The binder covers a mostly helical surface of prephenate dehydrogenase from Planctobacterium marinum, along with a neighbouring loop. It is a nanobody, numbered sequentially along its chain rather than by an antibody scheme. Every structure and binding effect here is a computed prediction, not a measurement.

Target: MDAVLEKLNENLQVLYRRAVDADSALDQLSSQGKAKHKAIFPADAGFTVTSERFAPYIAELSNDISDMQAMGAEADKTAALSAVVKKMESLFVTLAQFKGVLAES

Starting nanobody: EVQLVESGGGLVQPGGSLRLSCAASGVTSPVFLAGWFRQAPGKGREFVATHSTSGSSSRTNYADSVKGRFTISRDNAGNSVYLQMNSLRAEDTAVYYCLFMLRLRSKSPSNFNYWGQGTQVTVSS

Predicted structure:
Amino acid sequence: MDAVLEKLNENLQVLYRRAVDADSALDQLSSQGKAKHKAIFPADAGFTVTSERFAPYIAELSNDISDMQAMGAEADKTAALSAVVKKMESLFVTLAQFKGVLAES
Amino acid sequence: EVQLVESGGGLVQPGGSLRLSCAASGVTSPVFLAGWFRQAPGKGREFVATHSTSGSSSRTNYADSVKGRFTISRDNAGNSVYLQMNSLRAEDTAVYYCLFMLRLRSKSPSNFNYWGQGTQVTVSS
């Protein structure tokens, strides 16, 4: 479990760094009148937060990892881990797509 | 070392108000996002509100269940975040946790997010 948590925290840091950059780019696009005012993920995408920026989704993911750690060593964390990984994958994919869009403009 | 101390929780009747505070010490990088999450008995910890800043700009986000009743704010001078909770309901009963996410420098890969230990809010008649 400790090695899994270390990997999750490493990935979370990568996501956070990319999310900060993406949010800055979104702010810049908004100031130029080029940004669309749409949530990054739809309300039914599995996230509790709904935001036009990436950072709040990273905060939710940080919360999910913290909840999983709090379950205790004896708890079966398989479902919680699967949910965290799915959210991470969604964020990685979406951030990569957004970066691709920026490169084309 | 970054330490977060929450305060302002307590027992309040439905319809009442509370103001939560979270003060950070030992912060060595700018705070990019501050937030509040809560955990009701027997449930997972859920998003309540976030406040993020970029340069002179700020952005807030709220859970649908608290919109119009809760207001997140931040004290730039003190690295503090606040949650003003109005029109409290029994459903708001929970331990409230604050979260700070610091702006990472490229060579400091760990320790970007910090959680407080929680403050109890109980709404009961």

In the starting model, the nanobody's CDR1 and CDR3 loops meet target Tyr16, Val20, Ala55 and Ala59, while its framework reaches target Ser62, Asn63 and Asp67. Each trial swaps binder residues in the incumbent, the best design so far, and is judged against it.

Q: What is the expected binding outcome of Leu102Gly?

A: Probably much diminished binding, so the starting design stays. In CDR3, Leu102 makes a backbone hydrogen bond to target Tyr16, and with glycine the model finds no reliable binding arrangement. Glycine can make the same bond, so the leucine side chain may help hold the loop in shape.

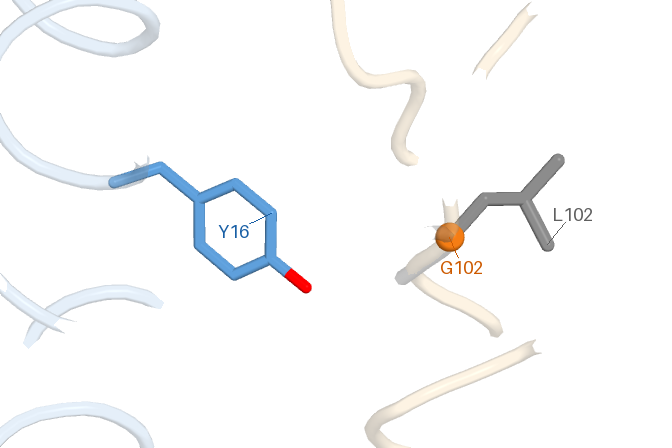
Leu102Gly overlaid on the earlier pose by target Tyr16, with the old side chain gray, the new residue orange and the target blue. Each close-up shows one of several predicted models, with close polar atoms joined by dashes; only those that persist from model to model count as bonds in the text.

Q: If the binder carried Thr50Asn/Leu99Pro, would its binding get stronger?

A: No, it is predicted to weaken sharply, and both swaps are dropped. Thr50 in CDR2 grazes target Pro56, and Leu99 in CDR3 rests on target Ala59. The variant cannot be placed with confidence. Proline may distort the base of CDR3, but either swap could be responsible.

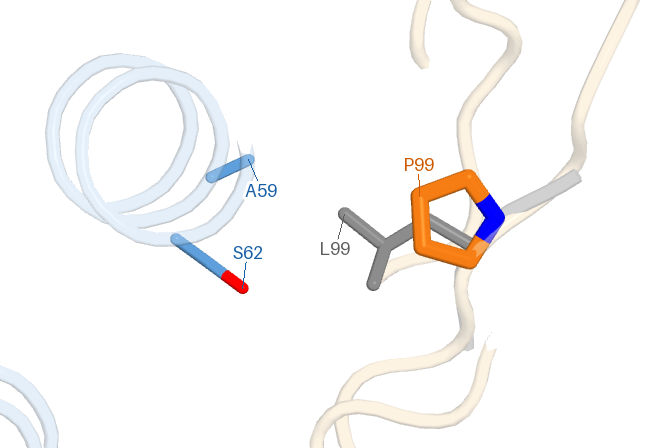
Leu99Pro overlaid on the earlier pose, with target Ala59 and Ser62.

Q: What does Leu33Ala do to target engagement?

A: Probably much weaker engagement, so Leu33 stays. This CDR1 leucine lies across target Ala55, Pro56 and Ala59, and without it no dependable pose emerges. Alanine is presumably too short to cover that nonpolar patch.

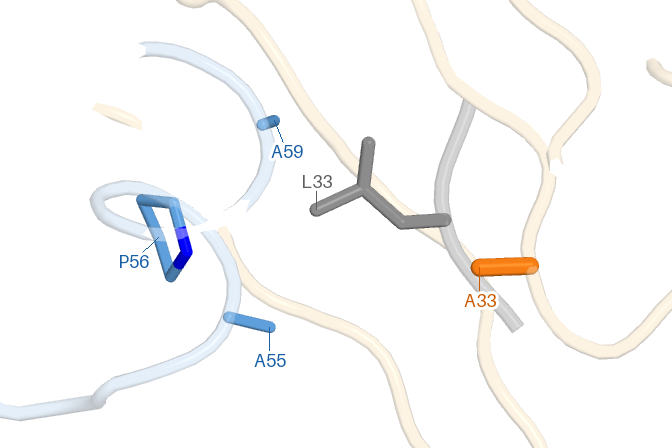
Leu33Ala with target Ala55, Pro56 and Ala59.

Q: Is Phe32Trp/Leu104Pro a better binder, a worse one, or equivalent?

A: A far better binder by prediction, and the new incumbent. In CDR1, Phe32 touches target Tyr16, Val20 and Ala55; tryptophan keeps these and extends to Ala19, Asp23 and Ile58. In CDR3, Leu104 lies against target Gln13, Tyr16 and Arg17, whereas proline sits on Tyr16 and Val20. Binder Phe37 loses target Glu60, and binder Met101 loses target Tyr16.

The larger ring plausibly fills the space between the helices, and proline may stiffen the loop, though this trial cannot divide the credit.

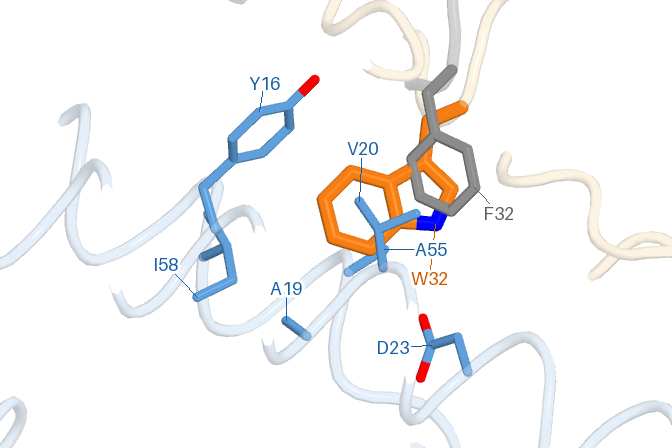
Phe32Trp with target Tyr16, Ala19, Val20, Asp23, Ala55 and Ile58.

Q: Would ordering Pro104Thr give me a better binder than I have now?

A: No, an equivalent one is predicted, so proline stays. Threonine trades packing on target Tyr16 and Val20 for backbone hydrogen bonds to Tyr16 and Arg17. Binder Arg103 and Pro109 take up the packing on Val20 and Tyr16 respectively, while binder Ser110 loses its bond to target Gln13. The changes seem to cancel.

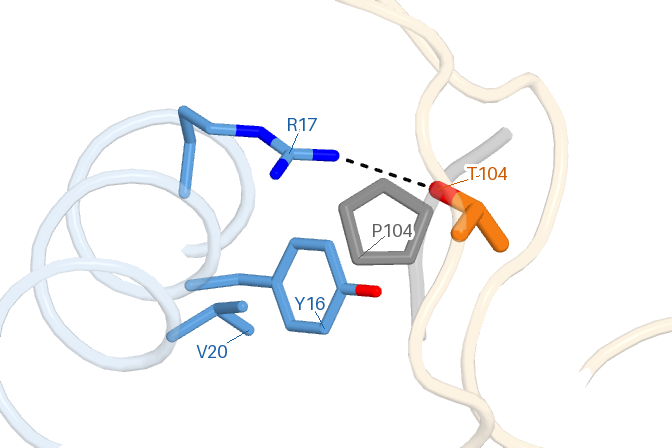
Pro104Thr with target Tyr16, Arg17 and Val20.

Q: Thinking about Met101Trp/Phe112Trp. Worth it?

A: Probably not; binding is predicted to fall steeply, and the incumbent stands. At CDR3 position 101, tryptophan keeps target Ile58, loses Ala59 and reaches Leu12, Tyr16 and Ser62. At 112 it keeps only Tyr16 of the phenylalanine's target partners, losing Leu12 and Gln13. Binder Trp32 also leaves target Asp23. The bulky rings may crowd each other, but neither is tested alone.

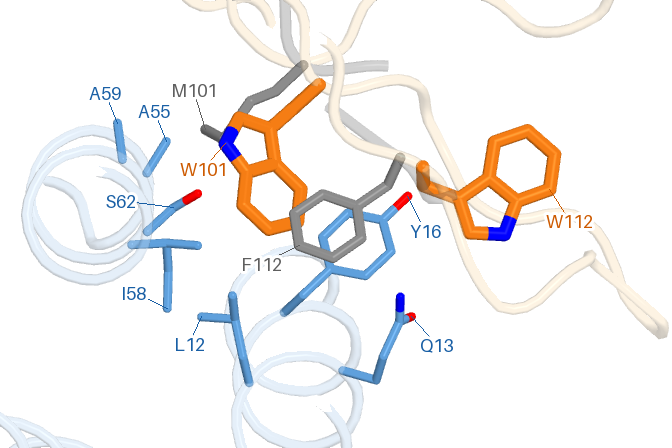
Met101Trp/Phe112Trp with target Leu12, Gln13, Tyr16, Ile58, Ala59 and Ser62.

Q: What binding outcome is expected from Arg59Asn/Leu99Phe?

A: Probably unchanged binding, and neither swap is kept. Arg59 in CDR2 forms a salt bridge with target Glu52 but also lies against the like-charged Arg53. Asparagine gives up both, perhaps an even trade. Phe99 rests on target Ala59 as leucine does, although binder Leu33 and Phe37 lose that contact and binder Trp32 gains a hydrogen bond to target Asp23.

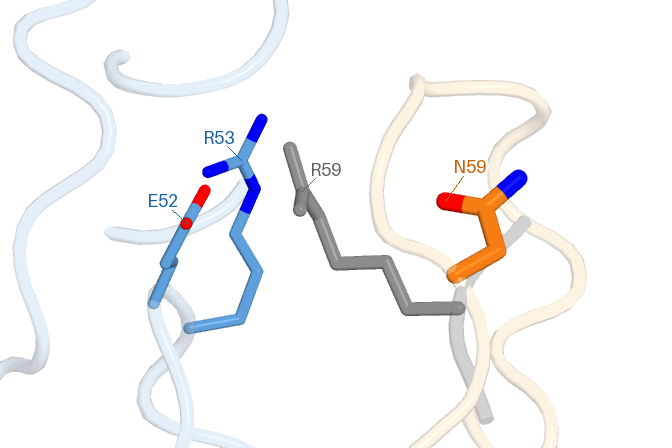
Arg59Asn with target Glu52 and Arg53.

Q: With Ser108Asp, would binding get stronger?

A: No, it is expected to become much weaker, so serine stays. Ser108 in CDR3 only brushes target Arg17. Aspartate could in principle pair with that positive charge, yet the variant has no trustworthy pose. So light a contact does not explain the loss.

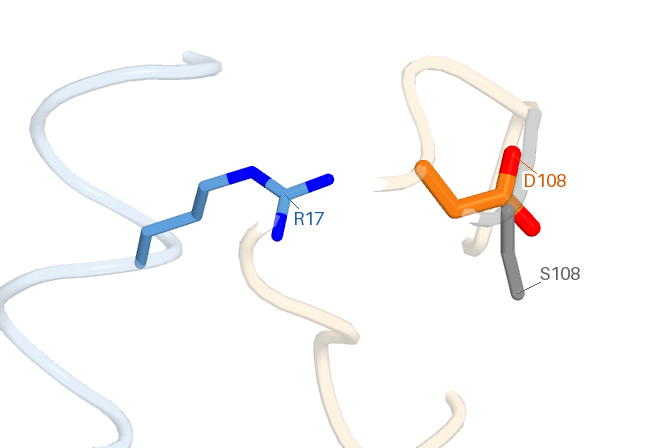
Ser108Asp overlaid on the earlier pose, with target Arg17.

Q: What is the consequence of Leu99Met for target engagement?

A: Probably weaker engagement, and leucine is retained. Methionine still touches target Ala59, but the nanobody adopts a different pose. Since phenylalanine is tolerated in the earlier pair, a flexible, unbranched chain may give poorer support here.

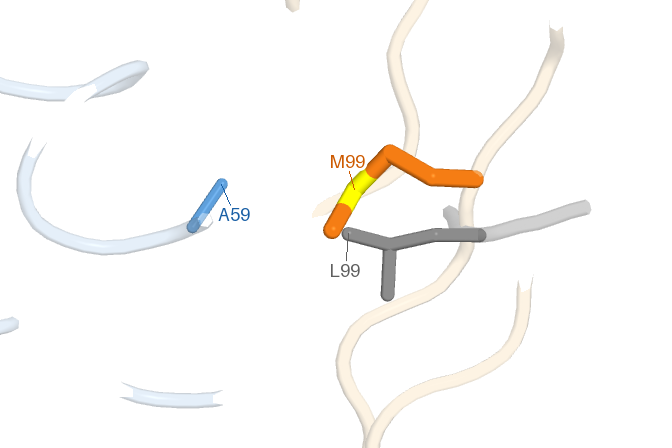
Leu99Met with target Ala59.

Q: How does Met101Ala compare: better, worse or equivalent?

A: A far worse binder in the model, so methionine stays. It reaches target Ile58 and Ala59, while alanine touches only Tyr16. Binder Trp32 also loses target Asp23, and binder Ser110 loses its bond to target Gln13. Shortening the side chain probably leaves a hydrophobic gap.

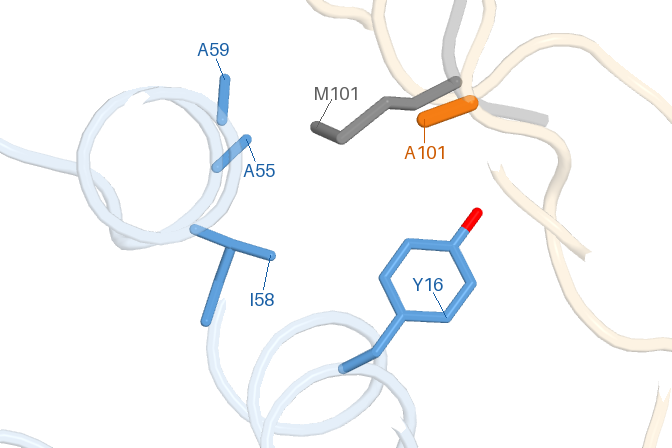
Met101Ala with target Tyr16, Ala55, Ile58 and Ala59.

Q: Would ordering Ser54Tyr get me a better binder?

A: No, the prediction is an equivalent binder, and the incumbent holds. Ser54 in CDR2 hydrogen-bonds to target Asp27. Tyrosine instead lies on Val20, Asp23 and Ala55 and bonds to Asp23, leaving Asp27 to binder Ser57. Binder Arg45 gains a salt bridge to target Asp67, but binder Trp32 loses target Ala19, Asp23 and Ala55. The two rings appear to compete for one surface.

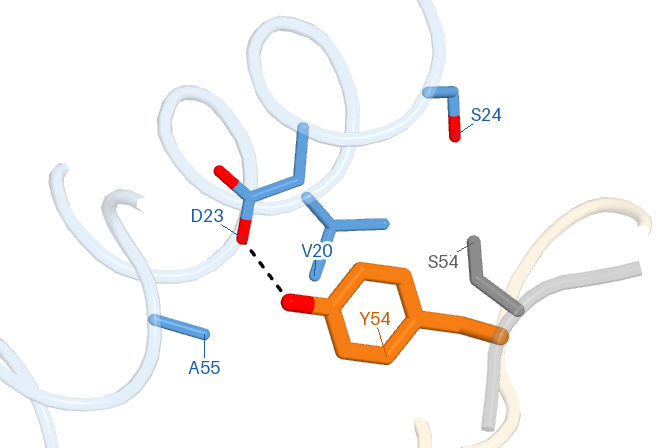
Ser54Tyr with target Val20, Asp23, Ser24 and Ala55, the old binder overlaid on the new pose.

Q: Thinking about Leu33Asn. Worth it?

A: Probably not; a large drop in binding is predicted, so leucine remains. Asparagine touches target Ala55 and hydrogen-bonds to its backbone, but abandons Pro56 and Ala59. Binder Phe112 also shifts from target Leu12 to Arg17. As with alanine, the likely cost is lost hydrophobic cover, which the new bond does not repay.

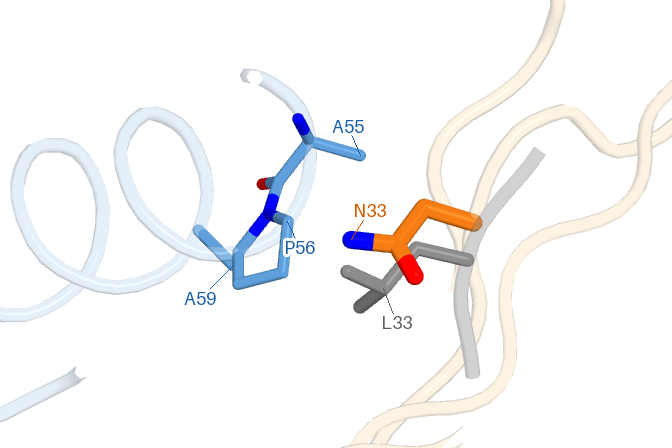
Leu33Asn with target Ala55, Pro56 and Ala59.

Q: What is the expected binding outcome of Arg103Lys?

A: Probably unchanged binding, and arginine stays. This CDR3 residue skims target Tyr16, Val20 and Ser24, and lysine skims only Tyr16. The charge is preserved, and little packing seems to be at stake.

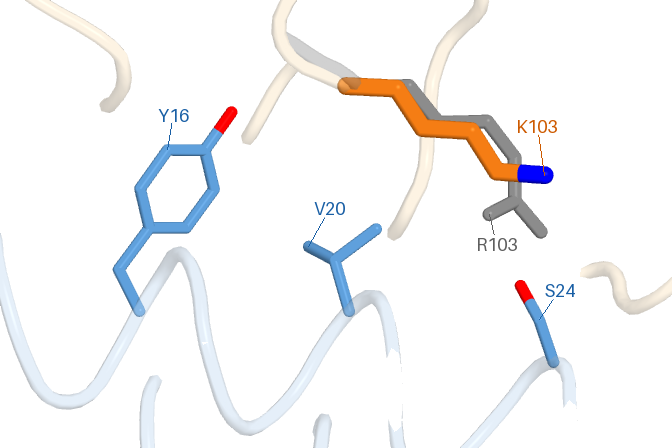
Arg103Lys with target Tyr16, Val20 and Ser24.

Q: If the binder carried Ser110Gly, would its binding get stronger?

A: Yes, it is predicted to get stronger, and this variant becomes the incumbent. The backbone hydrogen bond from this CDR3 position to target Gln13 survives, and neighbouring binder Pro109 now settles against Gln13 too. Glycine's lack of a side chain may let the loop turn closer to the helix.

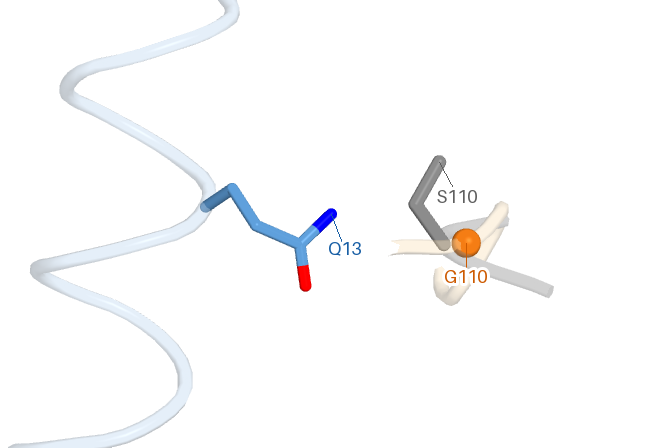
Ser110Gly with target Gln13.

Q: What does Trp32Phe mean for target engagement?

A: Probably much weaker engagement, so tryptophan is kept. Phenylalanine holds target Tyr16, Val20 and Ala55 and touches Asp23, but misses Ala19 and Ile58. Binder Pro109 also leaves target Gln13, while binder Met101 regains target Tyr16. This reversal isolates position 32 and suggests that tryptophan supplies much of the earlier paired gain.

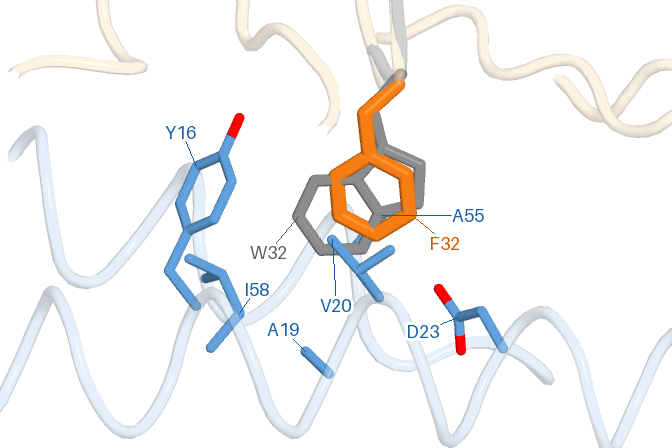
Trp32Phe with target Tyr16, Ala19, Val20, Asp23, Ala55 and Ile58.

Q: Is Pro104Leu/Arg105Ser better, worse or equivalent?

A: Far worse by prediction, and both swaps are discarded. Pro104 sits on target Tyr16 and Val20, its CDR3 neighbour Arg105 has no lasting target partner, and the variant yields no reliable pose. The starting design does dock with Leu104, and threonine is tolerated there, so lost proline is not an obvious explanation. Arg105 may matter indirectly, but the contacts cannot tell.

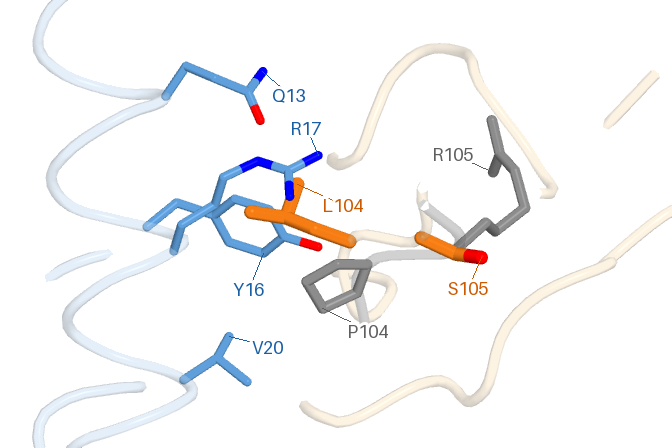
Pro104Leu/Arg105Ser overlaid on the earlier pose, with target Gln13, Tyr16, Arg17 and Val20.

Q: Would ordering Asn113Gln give me a better binder?

A: No, an equivalent one is expected, so asparagine stays. At this CDR3 position both amides hydrogen-bond to target Ser62, and the extra length seems to make little difference.

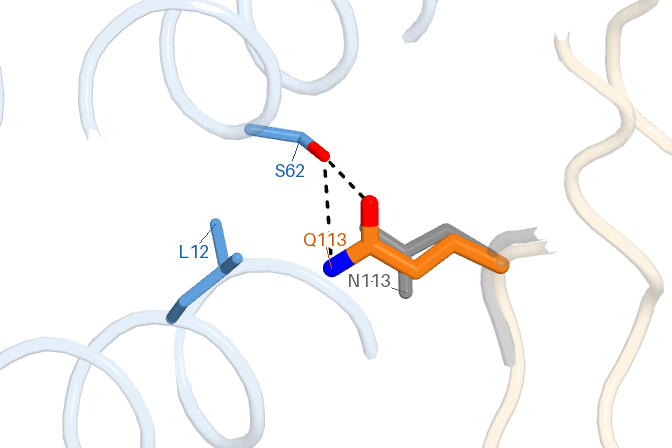
Asn113Gln with target Leu12 and Ser62.

The best design overall carries Phe32Trp/Leu104Pro/Ser110Gly. It is predicted to bind far better than the start, with a confidently modelled interface.

Final nanobody: EVQLVESGGGLVQPGGSLRLSCAASGVTSPVWLAGWFRQAPGKGREFVATHSTSGSSSRTNYADSVKGRFTISRDNAGNSVYLQMNSLRAEDTAVYYCLFMLRPRSKSPGNFNYWGQGTQVTVSS

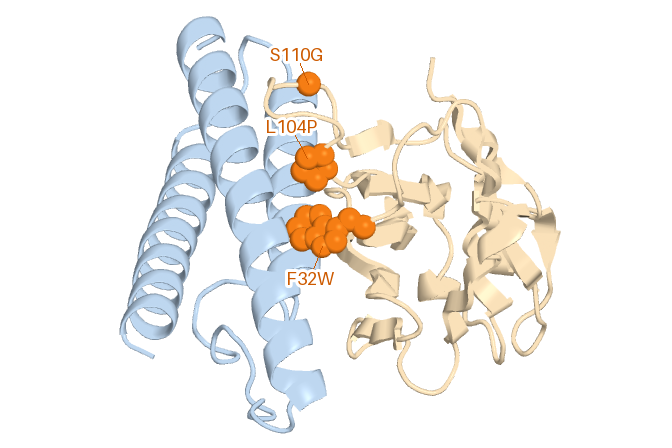
The final complex, with the target pale blue, the binder pale orange and the side chains changed from the start as orange spheres.

The predictions favor close hydrophobic cover of this target's helices. Binder position 32 wants tryptophan, spanning target Tyr16, Ala19, Val20, Ala55 and Ile58. Leucine suits position 33, over target Ala55, Pro56 and Ala59, and position 99, on Ala59. Methionine at 101 covers target Ile58 and Ala59, and phenylalanine at 112 meets target Leu12, Gln13 and Tyr16.

CDR3 also makes backbone bonds to target Gln13, Tyr16 and Arg17, and fares best with Leu102, Ser108, Gly110 and either proline or threonine at 104. Binder Arg45 supplies framework bonds to target Asn63, Ser66 and Asp67, though it is never varied. Positions 54, 59, 103 and 113 tolerate the swaps tried.

The models argue against shrinking binder residues 32, 33, 101 or 102, a polar side chain at 33, methionine at 99, aspartate at 108, and tryptophans at 101 and 112 together.